# Sequence replacements in an antibody Fv against a primosomal protein

The target is a primosomal protein from Actinomycetota, possibly a single domain of it: MAQDPRNALSQLMAALERHLEAVSSKRNDDDATVEQAYYQLEDAFLNYEEALGEKYGEYLPIALAEDEE

The starting Fv, numbered sequentially along each chain (residues marked VH or VL are the binder's, all others the target's): VH: EVQLVQSGAEVKKPGSSVKVSCKASGYNINSYGTNWVRQAPGQGLEWMGEINFYYGSLFYAQKFQGRVTITADKSTSTAYMELSSLRSEDTAVYYCARDGGSYPPSKYMAYWGQGTTVTVSS VL: DIQMTQSPSSLSASVGDRVTITCRISENAHRRLAWYQQKPGKAPKLLIYAASNLADGVPSRFSGSGSGTDFTLTISSLQPEDFATYYCQHYYFDSTTFGQGTKLEIK

A model of the two together, with the target as the first chain:
Amino acid sequence: MAQDPRNALSQLMAALERHLEAVSSKRNDDDATVEQAYYQLEDAFLNYEEALGEKYGEYLPIALAEDEE
Amino acid sequence: EVQLVQSGAEVKKPGSSVKVSCKASGYNINSYGTNWVRQAPGQGLEWMGEINFYYGSLFYAQKFQGRVTITADKSTSTAYMELSSLRSEDTAVYYCARDGGSYPPSKYMAYWGQGTTVTVSS
Amino acid sequence: DIQMTQSPSSLSASVGDRVTITCRISENAHRRLAWYQQKPGKAPKLLIYAASNLADGVPSRFSGSGSGTDFTLTISSLQPEDFATYYCQHYYFDSTTFGQGTKLEIK
Repeated sequence: MAQDPRNALSQLMAALERHLEAVSSKRNDDDATVEQAYYQLEDAFLNYEEALGEKYGEYLPIALAEDEE
Repeated sequence: EVQLVQSGAEVKKPGSSVKVSCKASGYNINSYGTNWVRQAPGQGLEWMGEINFYYGSLFYAQKFQGRVTITADKSTSTAYMELSSLRSEDTAVYYCARDGGSYPPSKYMAYWGQGTTVTVSS
Repeated sequence: DIQMTQSPSSLSASVGDRVTITCRISENAHRRLAWYQQKPGKAPKLLIYAASNLADGVPSRFSGSGSGTDFTLTISSLQPEDFATYYCQHYYFDSTTFGQGTKLEIK
């Protein structure tokens, strides 16, 4: 069951802020925070899109990058 | 060519320690995580931990916390896993594995070492 | 703790058959799931990452699907070299869990 869209939005905004803070503060010997922030941002984005879709039938104009190498 | 070459088989007594090496070639060890996974005879795969120099991270599976130490020497491109206080149930093949990359983080295991058999018997 | 269950635990099939193996996870993995093939005495080999992306050098008869909690590995036309044990893996930034394995045997 998807979250309420307002709550999911708040979590996504916080994840974006943490990711930017982690990236802007990155150092060679203590950057595990960037990795965690990346995964948590991905989770929050997907949760928000699911909440929008479930409650309102709405899609975001943003797609995640494909995992191609 | 990406390769991970592990040290040879070990026979150990209960209560001792074992240290397995994993020499990486064909890539920059600073750009990828190195994982350790074990497999007891006839059993499935069991993750032990990961070291990642790109992020400066070191994670251990809860089951092994306190008994496993994962390290690496960047100058020789070699990772190590040491397991202490060995018991018979630690008899297994131990693998090192490189992940898919650190940016973006990709924690699946793209390349594996050949495995190191550790036998713990009295 | 994440619970991962593969189904079936084992199966027998003939060359040419279509084979489906499933992996169920107790938490929402989104698409952070990989599949591996392992032959006796050998290291595992990556087949699929991110639920559905085929790893380099893996034949196109292998495919992955699913997201969230239910995932499937499909072999569209079984070949003699495909008899092996298959594992799913959930991954996250600080942890990894493997399924218990599915042994695929020749009939």

All structures are computed, and the effect of each replacement is inferred from those predictions rather than measured.

## Trial 1: glutamine in place of VH Pro104, phenylalanine in place of VL Ala50

VH Pro104, in CDR-H3, rests against target Tyr38, while VL Ala50, in CDR-L2, has no stable contact. The pair is predicted to weaken binding, so the starting design remains the parent sequence. The variant cannot be placed reliably on the target; losing proline's rigidity may contribute.

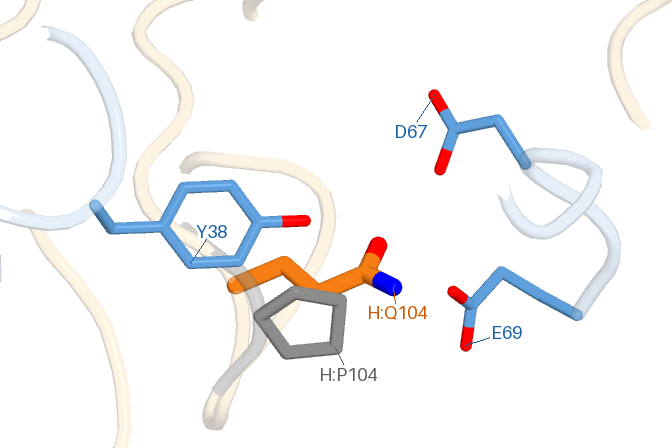
Glutamine in place of VH Pro104, overlaid on the parent's pose near Tyr38, Asp67 and Glu69, with the old side chain gray, the new orange and target residues blue. Throughout, dashed lines are the polar contacts of just the one model drawn; the text counts only contacts that most of the models share.

## Trial 2: methionine in place of VL Tyr91, alanine in place of VL Phe93

In CDR-L3, VL Tyr91 grazes target Tyr39, and VL Phe93 lies against Glu35, Gln36 and Tyr39. Predicted binding weakens, and both replacements are dropped. No dependable pose emerges, plausibly because two aromatic rings beside Tyr39 are gone.

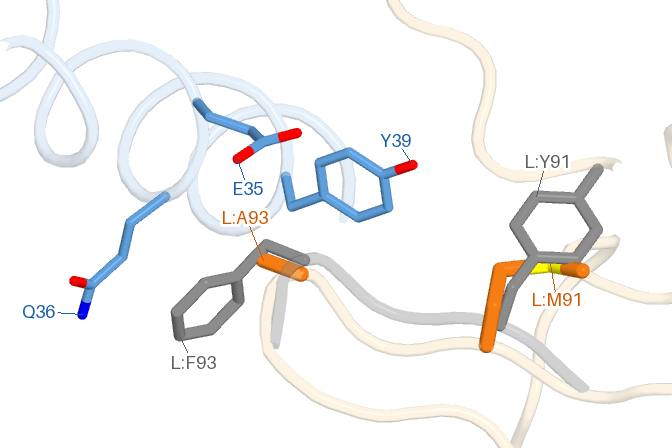
Methionine in place of VL Tyr91 and alanine in place of VL Phe93, overlaid on the parent's pose near Glu35, Gln36 and Tyr39.

## Trial 3: histidine in place of VL Asn53, leucine in place of VL Tyr92

VL Asn53 has no persistent contact, whereas VL Tyr92 packs against target Tyr39 and hydrogen-bonds to Asp43. This combination is predicted to weaken binding and is discarded. Its pose is uncertain, but leucine could not supply that side-chain hydrogen bond.

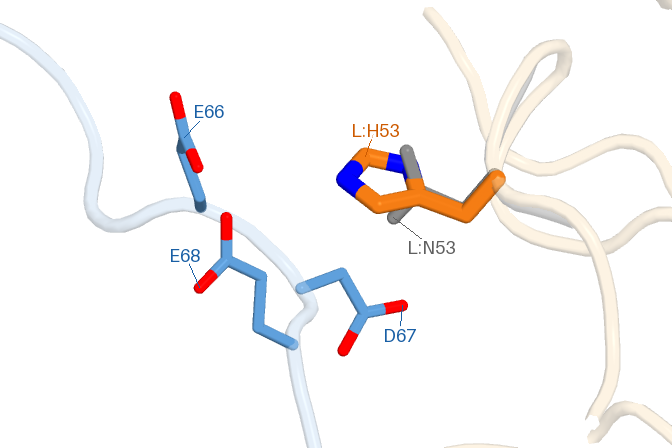
Histidine in place of VL Asn53, overlaid on the parent's pose near Glu66, Asp67 and Glu68.

## Trial 4: glycine in place of both VH Tyr55 and VL Tyr92

VH Tyr55, in CDR-H2, packs against target Asp31, Val34 and Glu35 and forms backbone-to-backbone hydrogen bonds with Asp31 and Ala32. VL Tyr92 engages Tyr39 and Asp43. Weaker binding is predicted, leaving the parent sequence unchanged. The pose is unresolved; two glycines probably sacrifice packing and loosen both loops.

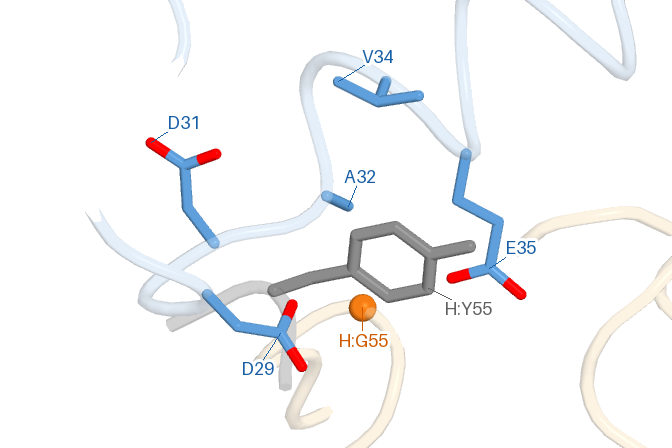
Glycine in place of VH Tyr55, near Asp31, Ala32, Val34 and Glu35.

## Trial 5: proline in place of VH Tyr55, glutamine in place of VL Tyr92

The same tyrosines contact the target around Val34 and Tyr39, respectively. This pair is also predicted to weaken binding and is set aside. No reliable pose results. Neither newcomer is aromatic, and proline cannot donate a backbone hydrogen bond.

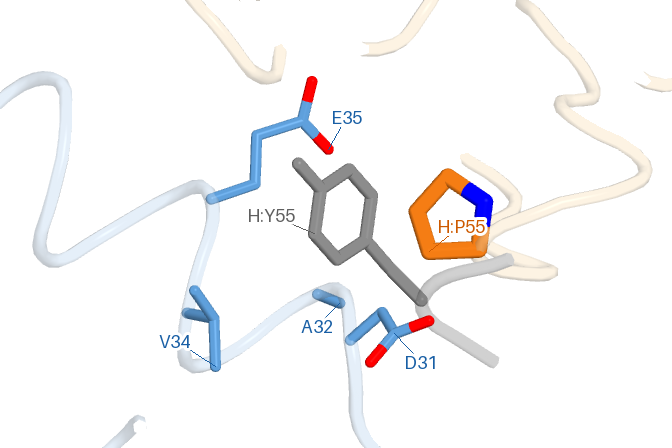
Proline in place of VH Tyr55, near Asp31, Ala32, Val34 and Glu35.

## Trial 6: glycine in place of VH Ser57, aspartate in place of VH Tyr108

VH Ser57, in CDR-H2, touches target Ala32; VH Tyr108, in CDR-H3, has no lasting contact. Predicted binding weakens, and the parent sequence stands. Without a trustworthy pose the cause is unclear, although added negative charge may suit this acidic target poorly.

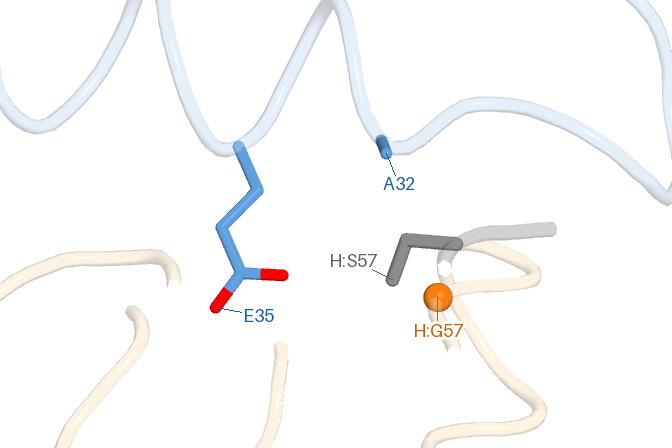
Glycine in place of VH Ser57, near Ala32 and Glu35.

## Trial 7: phenylalanine in place of VH Tyr108, arginine in place of VL Ala50

Neither original residue contacts the target consistently. The replacements are predicted to strengthen binding, and both enter the parent sequence. VL Arg50 forms a salt bridge with target Glu42, the likelier cause because VH Phe108 still lacks a contact. VH Lys107 and VL Tyr91 gain packing against Tyr39, while VH Tyr55 releases Asp31.

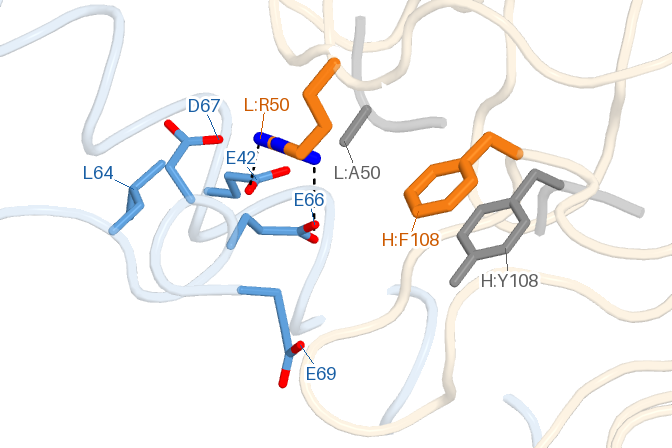
Phenylalanine in place of VH Tyr108 and arginine in place of VL Ala50, with Glu42, Glu66 and Asp67.

## Trial 8: arginine in place of VH Ser57, glutamine in place of VL Asn53

VH Ser57 now hydrogen-bonds to target Glu35, and VL Asn53 remains unengaged. The variant is predicted to weaken binding and is not kept. VH Arg57 bridges to Glu35, but VH Lys107 loses both its own bridge there and its packing against Tyr39, suggesting competition for one carboxylate. VL Gln53 finds no partner.

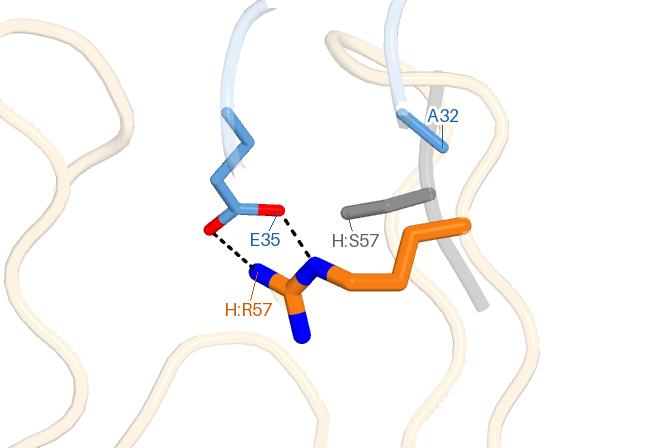
Arginine in place of VH Ser57, near Ala32 and Glu35.

## Trial 9: arginine in place of both VH Ser106 and VL His30

VH Ser106 brushes target Tyr39, while VL His30, in CDR-L1, packs against Asp43 and Leu46. Stronger binding is predicted, and both arginines are carried forward. VL Arg30 keeps that packing and adds a salt bridge with Asp43 and a hydrogen bond to Asn47. VH Arg106 only grazes Glu66, and VL Arg31 gains a bridge to Asp67. Long, positive side chains appear to complement this acidic surface.

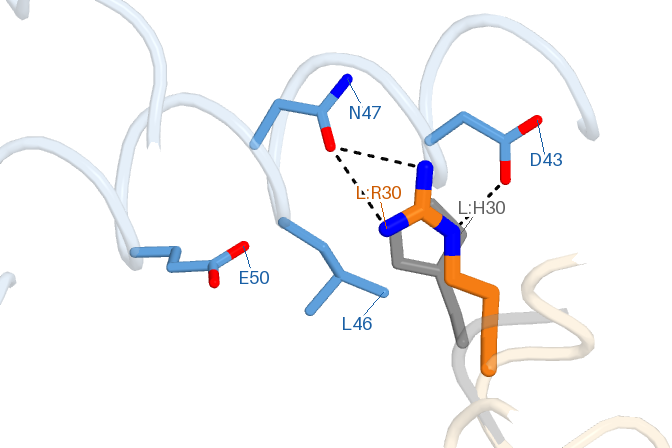
Arginine in place of VL His30, near Asp43, Leu46 and Asn47.

## Trial 10: threonine in place of VH Arg106, asparagine in place of VL Phe93

VH Arg106 lightly touches target Glu66, and VL Phe93 covers Glu35, Gln36 and Tyr39. The pair is predicted to weaken binding sharply and is rejected. VL Asn93 no longer reaches Glu35, VH Thr106 merely skims Tyr39, and VL Arg50 loses a bridge to Asp67. Reduced packing and reduced positive charge may both matter.

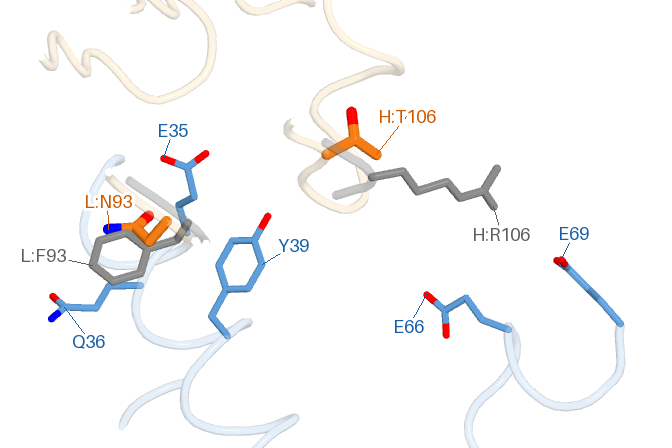
Threonine in place of VH Arg106 and asparagine in place of VL Phe93, with Glu35, Gln36, Tyr39 and Glu66.

## Trial 11: isoleucine in place of VH Tyr55, tyrosine in place of VL Arg32

VH Tyr55 lies against target Val34 and Glu35. VL Arg32, in CDR-L1, bridges Glu42 and Asp43, packs against Tyr39 and hydrogen-bonds to its backbone. Predicted binding weakens greatly, so the parent sequence is retained. No credible pose is found, perhaps because tyrosine cannot replace those salt bridges.

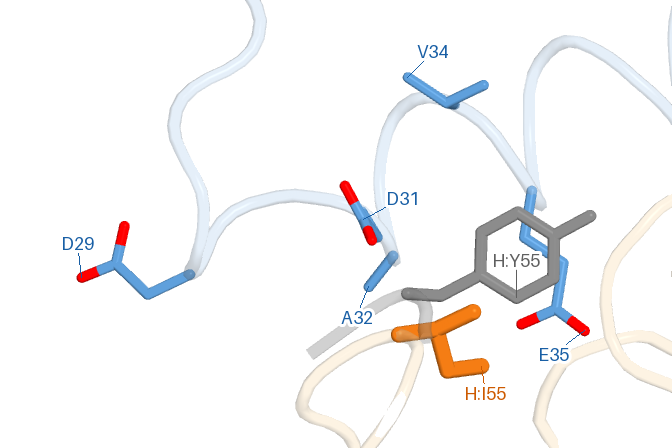
Isoleucine in place of VH Tyr55, near Ala32, Val34 and Glu35.

## Trial 12: glutamate in place of VH Tyr54, tyrosine in place of VH Phe108

VH Tyr54, in CDR-H2, has only marginal contact with target Lys26, and VH Phe108 has no stable partner. Together the replacements are predicted to strengthen binding, giving a new parent sequence. VH Glu54 forms a salt bridge with Lys26, while the restored VH Tyr108 stays unengaged. Pairing with this rare positive charge probably outweighs the contacts that VH Lys107 and VL Arg32 lose at Tyr39.

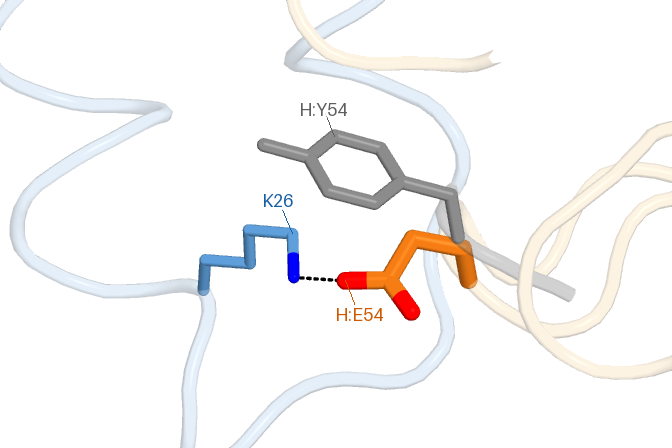
Glutamate in place of VH Tyr54, beside Lys26.

## Trial 13: phenylalanine in place of VH Tyr55, leucine in place of VH Arg106

VH Tyr55 packs against target Val34 and Glu35, and VH Arg106 now bridges to Glu69. The prediction is weaker binding, and neither replacement is kept. VH Phe55 preserves the packing, whereas VH Leu106 rests against Glu66 without a salt bridge, making the lost charge the likelier explanation.

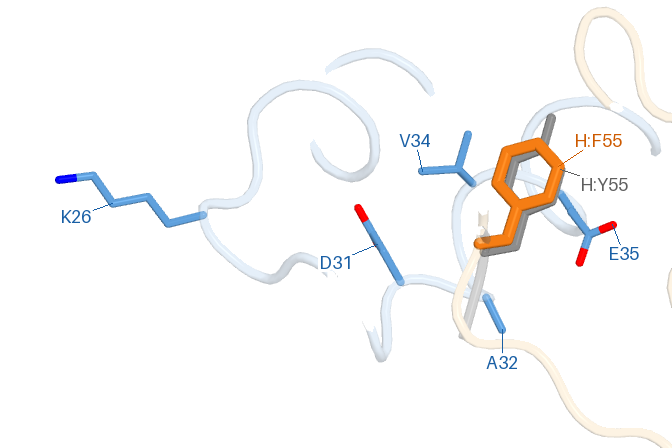
Phenylalanine in place of VH Tyr55, near Lys26, Val34 and Glu35.

## Trial 14: aspartate in place of VH Ser57, leucine in place of VH Phe59

VH Ser57 hydrogen-bonds to target Glu35, which VH Phe59 just reaches. The pair is predicted to weaken binding markedly and is dropped. VH Leu59 loses contact, and VH Asp57 packs against Ala32 with its negative charge close to Glu35, probably exchanging a hydrogen bond for repulsion.

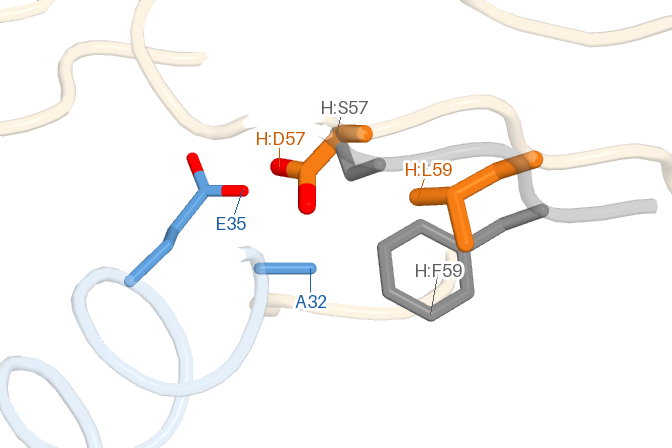
Aspartate in place of VH Ser57 and leucine in place of VH Phe59, near Ala32 and Glu35.

## Trial 15: phenylalanine in place of VH Tyr55, alanine in place of VL Arg50

VH Tyr55 contacts target Val34 and Glu35, while VL Arg50 by now bridges Glu42, Glu66 and Asp67. Much weaker binding is predicted, and the parent sequence stays. VH Phe55 again keeps the packing, but VL Ala50 scarcely reaches Glu66. New contacts to Glu66 from VH Arg106 and VL Asn53 apparently cannot make up for the lost bridges.

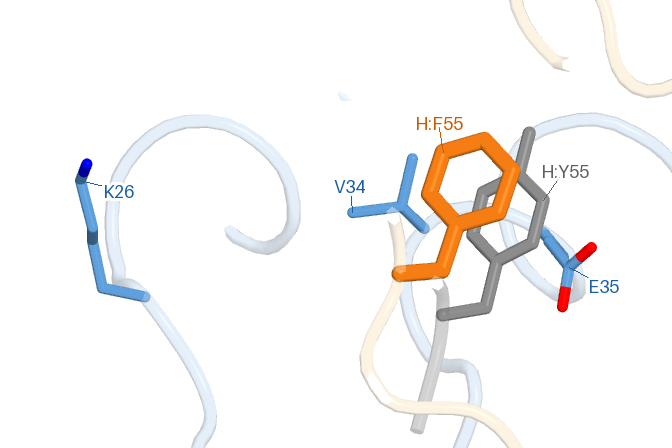
Phenylalanine in place of VH Tyr55, near Lys26, Val34 and Glu35.

## Trial 16: arginine in place of VH Tyr55, phenylalanine in place of VH Tyr103

VH Tyr55 packs against target Val34 and Glu35, and VH Tyr103, in CDR-H3, hydrogen-bonds to Lys26. These replacements are predicted to weaken binding and are discarded. VH Phe103, lacking the hydroxyl, releases Lys26. VH Arg55 trades packing for a bridge to Glu35, while VH Ser57 and VH Pro105 lose their Glu35 contacts. Another positive group here may simply displace existing partners.

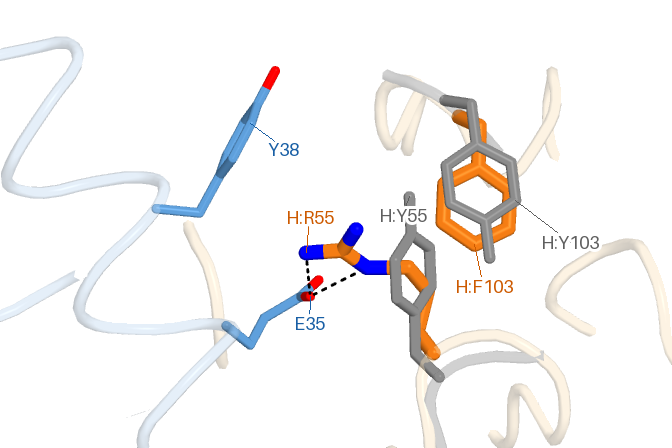
Arginine in place of VH Tyr55 and phenylalanine in place of VH Tyr103, with the earlier binder overlaid on the new pose near Glu35 and Tyr38.

## Trial 17: tyrosine in place of VH Glu54, asparagine in place of VL Arg30

VH Glu54 bridges to target Lys26, and VL Arg30 engages Asp43, Leu46 and Asn47. Predicted binding weakens substantially, so both are retained. VH Tyr54 has no stable contact. VL Asn30 hydrogen-bonds to Asp43 and touches Leu46, but loses the salt bridge and Asn47. Removing two charge pairs is the probable cause.

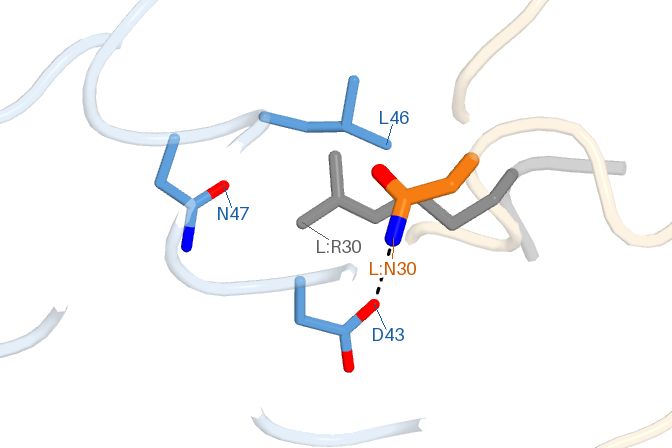
Asparagine in place of VL Arg30, near Asp43, Leu46 and Asn47.

## Trial 18: valine in place of VL Arg32, tyrosine in place of VL Arg50

Between them, these arginines bridge target Glu42, Asp43, Glu66 and Asp67 and pack against Tyr39 and Glu66. The variant is predicted to weaken binding severely and is rejected. Its pose is indeterminate, consistent with neutral side chains leaving the acidic cluster unpaired.

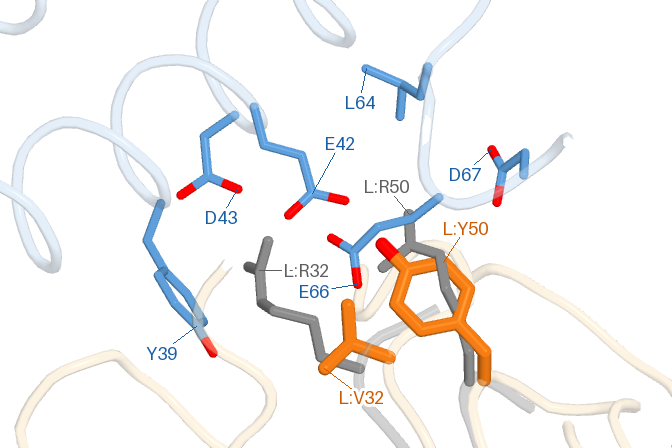
Valine in place of VL Arg32 and tyrosine in place of VL Arg50, overlaid on the parent's pose near Glu42, Asp43, Glu66 and Asp67.

## Final design and target preferences

The best design is that of trial 12, carrying VH Glu54, VH Arg106, VL Arg30 and VL Arg50: VH: EVQLVQSGAEVKKPGSSVKVSCKASGYNINSYGTNWVRQAPGQGLEWMGEINFEYGSLFYAQKFQGRVTITADKSTSTAYMELSSLRSEDTAVYYCARDGGSYPPRKYMAYWGQGTTVTVSS VL: DIQMTQSPSSLSASVGDRVTITCRISENARRRLAWYQQKPGKAPKLLIYRASNLADGVPSRFSGSGSGTDFTLTISSLQPEDFATYYCQHYYFDSTTFGQGTKLEIK

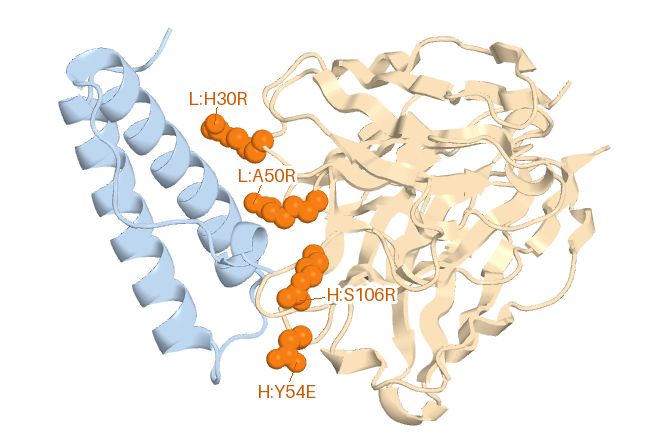
The final complex, with the target pale blue, the binder pale orange and side chains differing from the start as orange spheres.

This design is predicted to bind far more strongly than the starting Fv, with moderate confidence in the modelled interface. Because replacements came in pairs, individual contributions remain inferences.

The predictions favor long, positive side chains facing the target's acidic helices and tail: arginines at VL 30, 31, 32 and 50 for Glu42, Asp43, Glu66 and Asp67, and at VH 106 for Glu69. Target Lys26 instead suits an acid at VH 54 and a tyrosine hydroxyl at VH 103. Packing favors aromatics at VL 91 to 93 around Tyr39, tyrosine at VH 55 against Val34, and prolines at VH 104 and 105 against Tyr38. Target Glu35 appears best served by VH Lys107 and a small, neutral hydrogen-bond donor at VH 57.

The predictions argue against neutralizing the bridging arginines, removing the packing aromatics, or crowding Glu35 with further charge of either sign.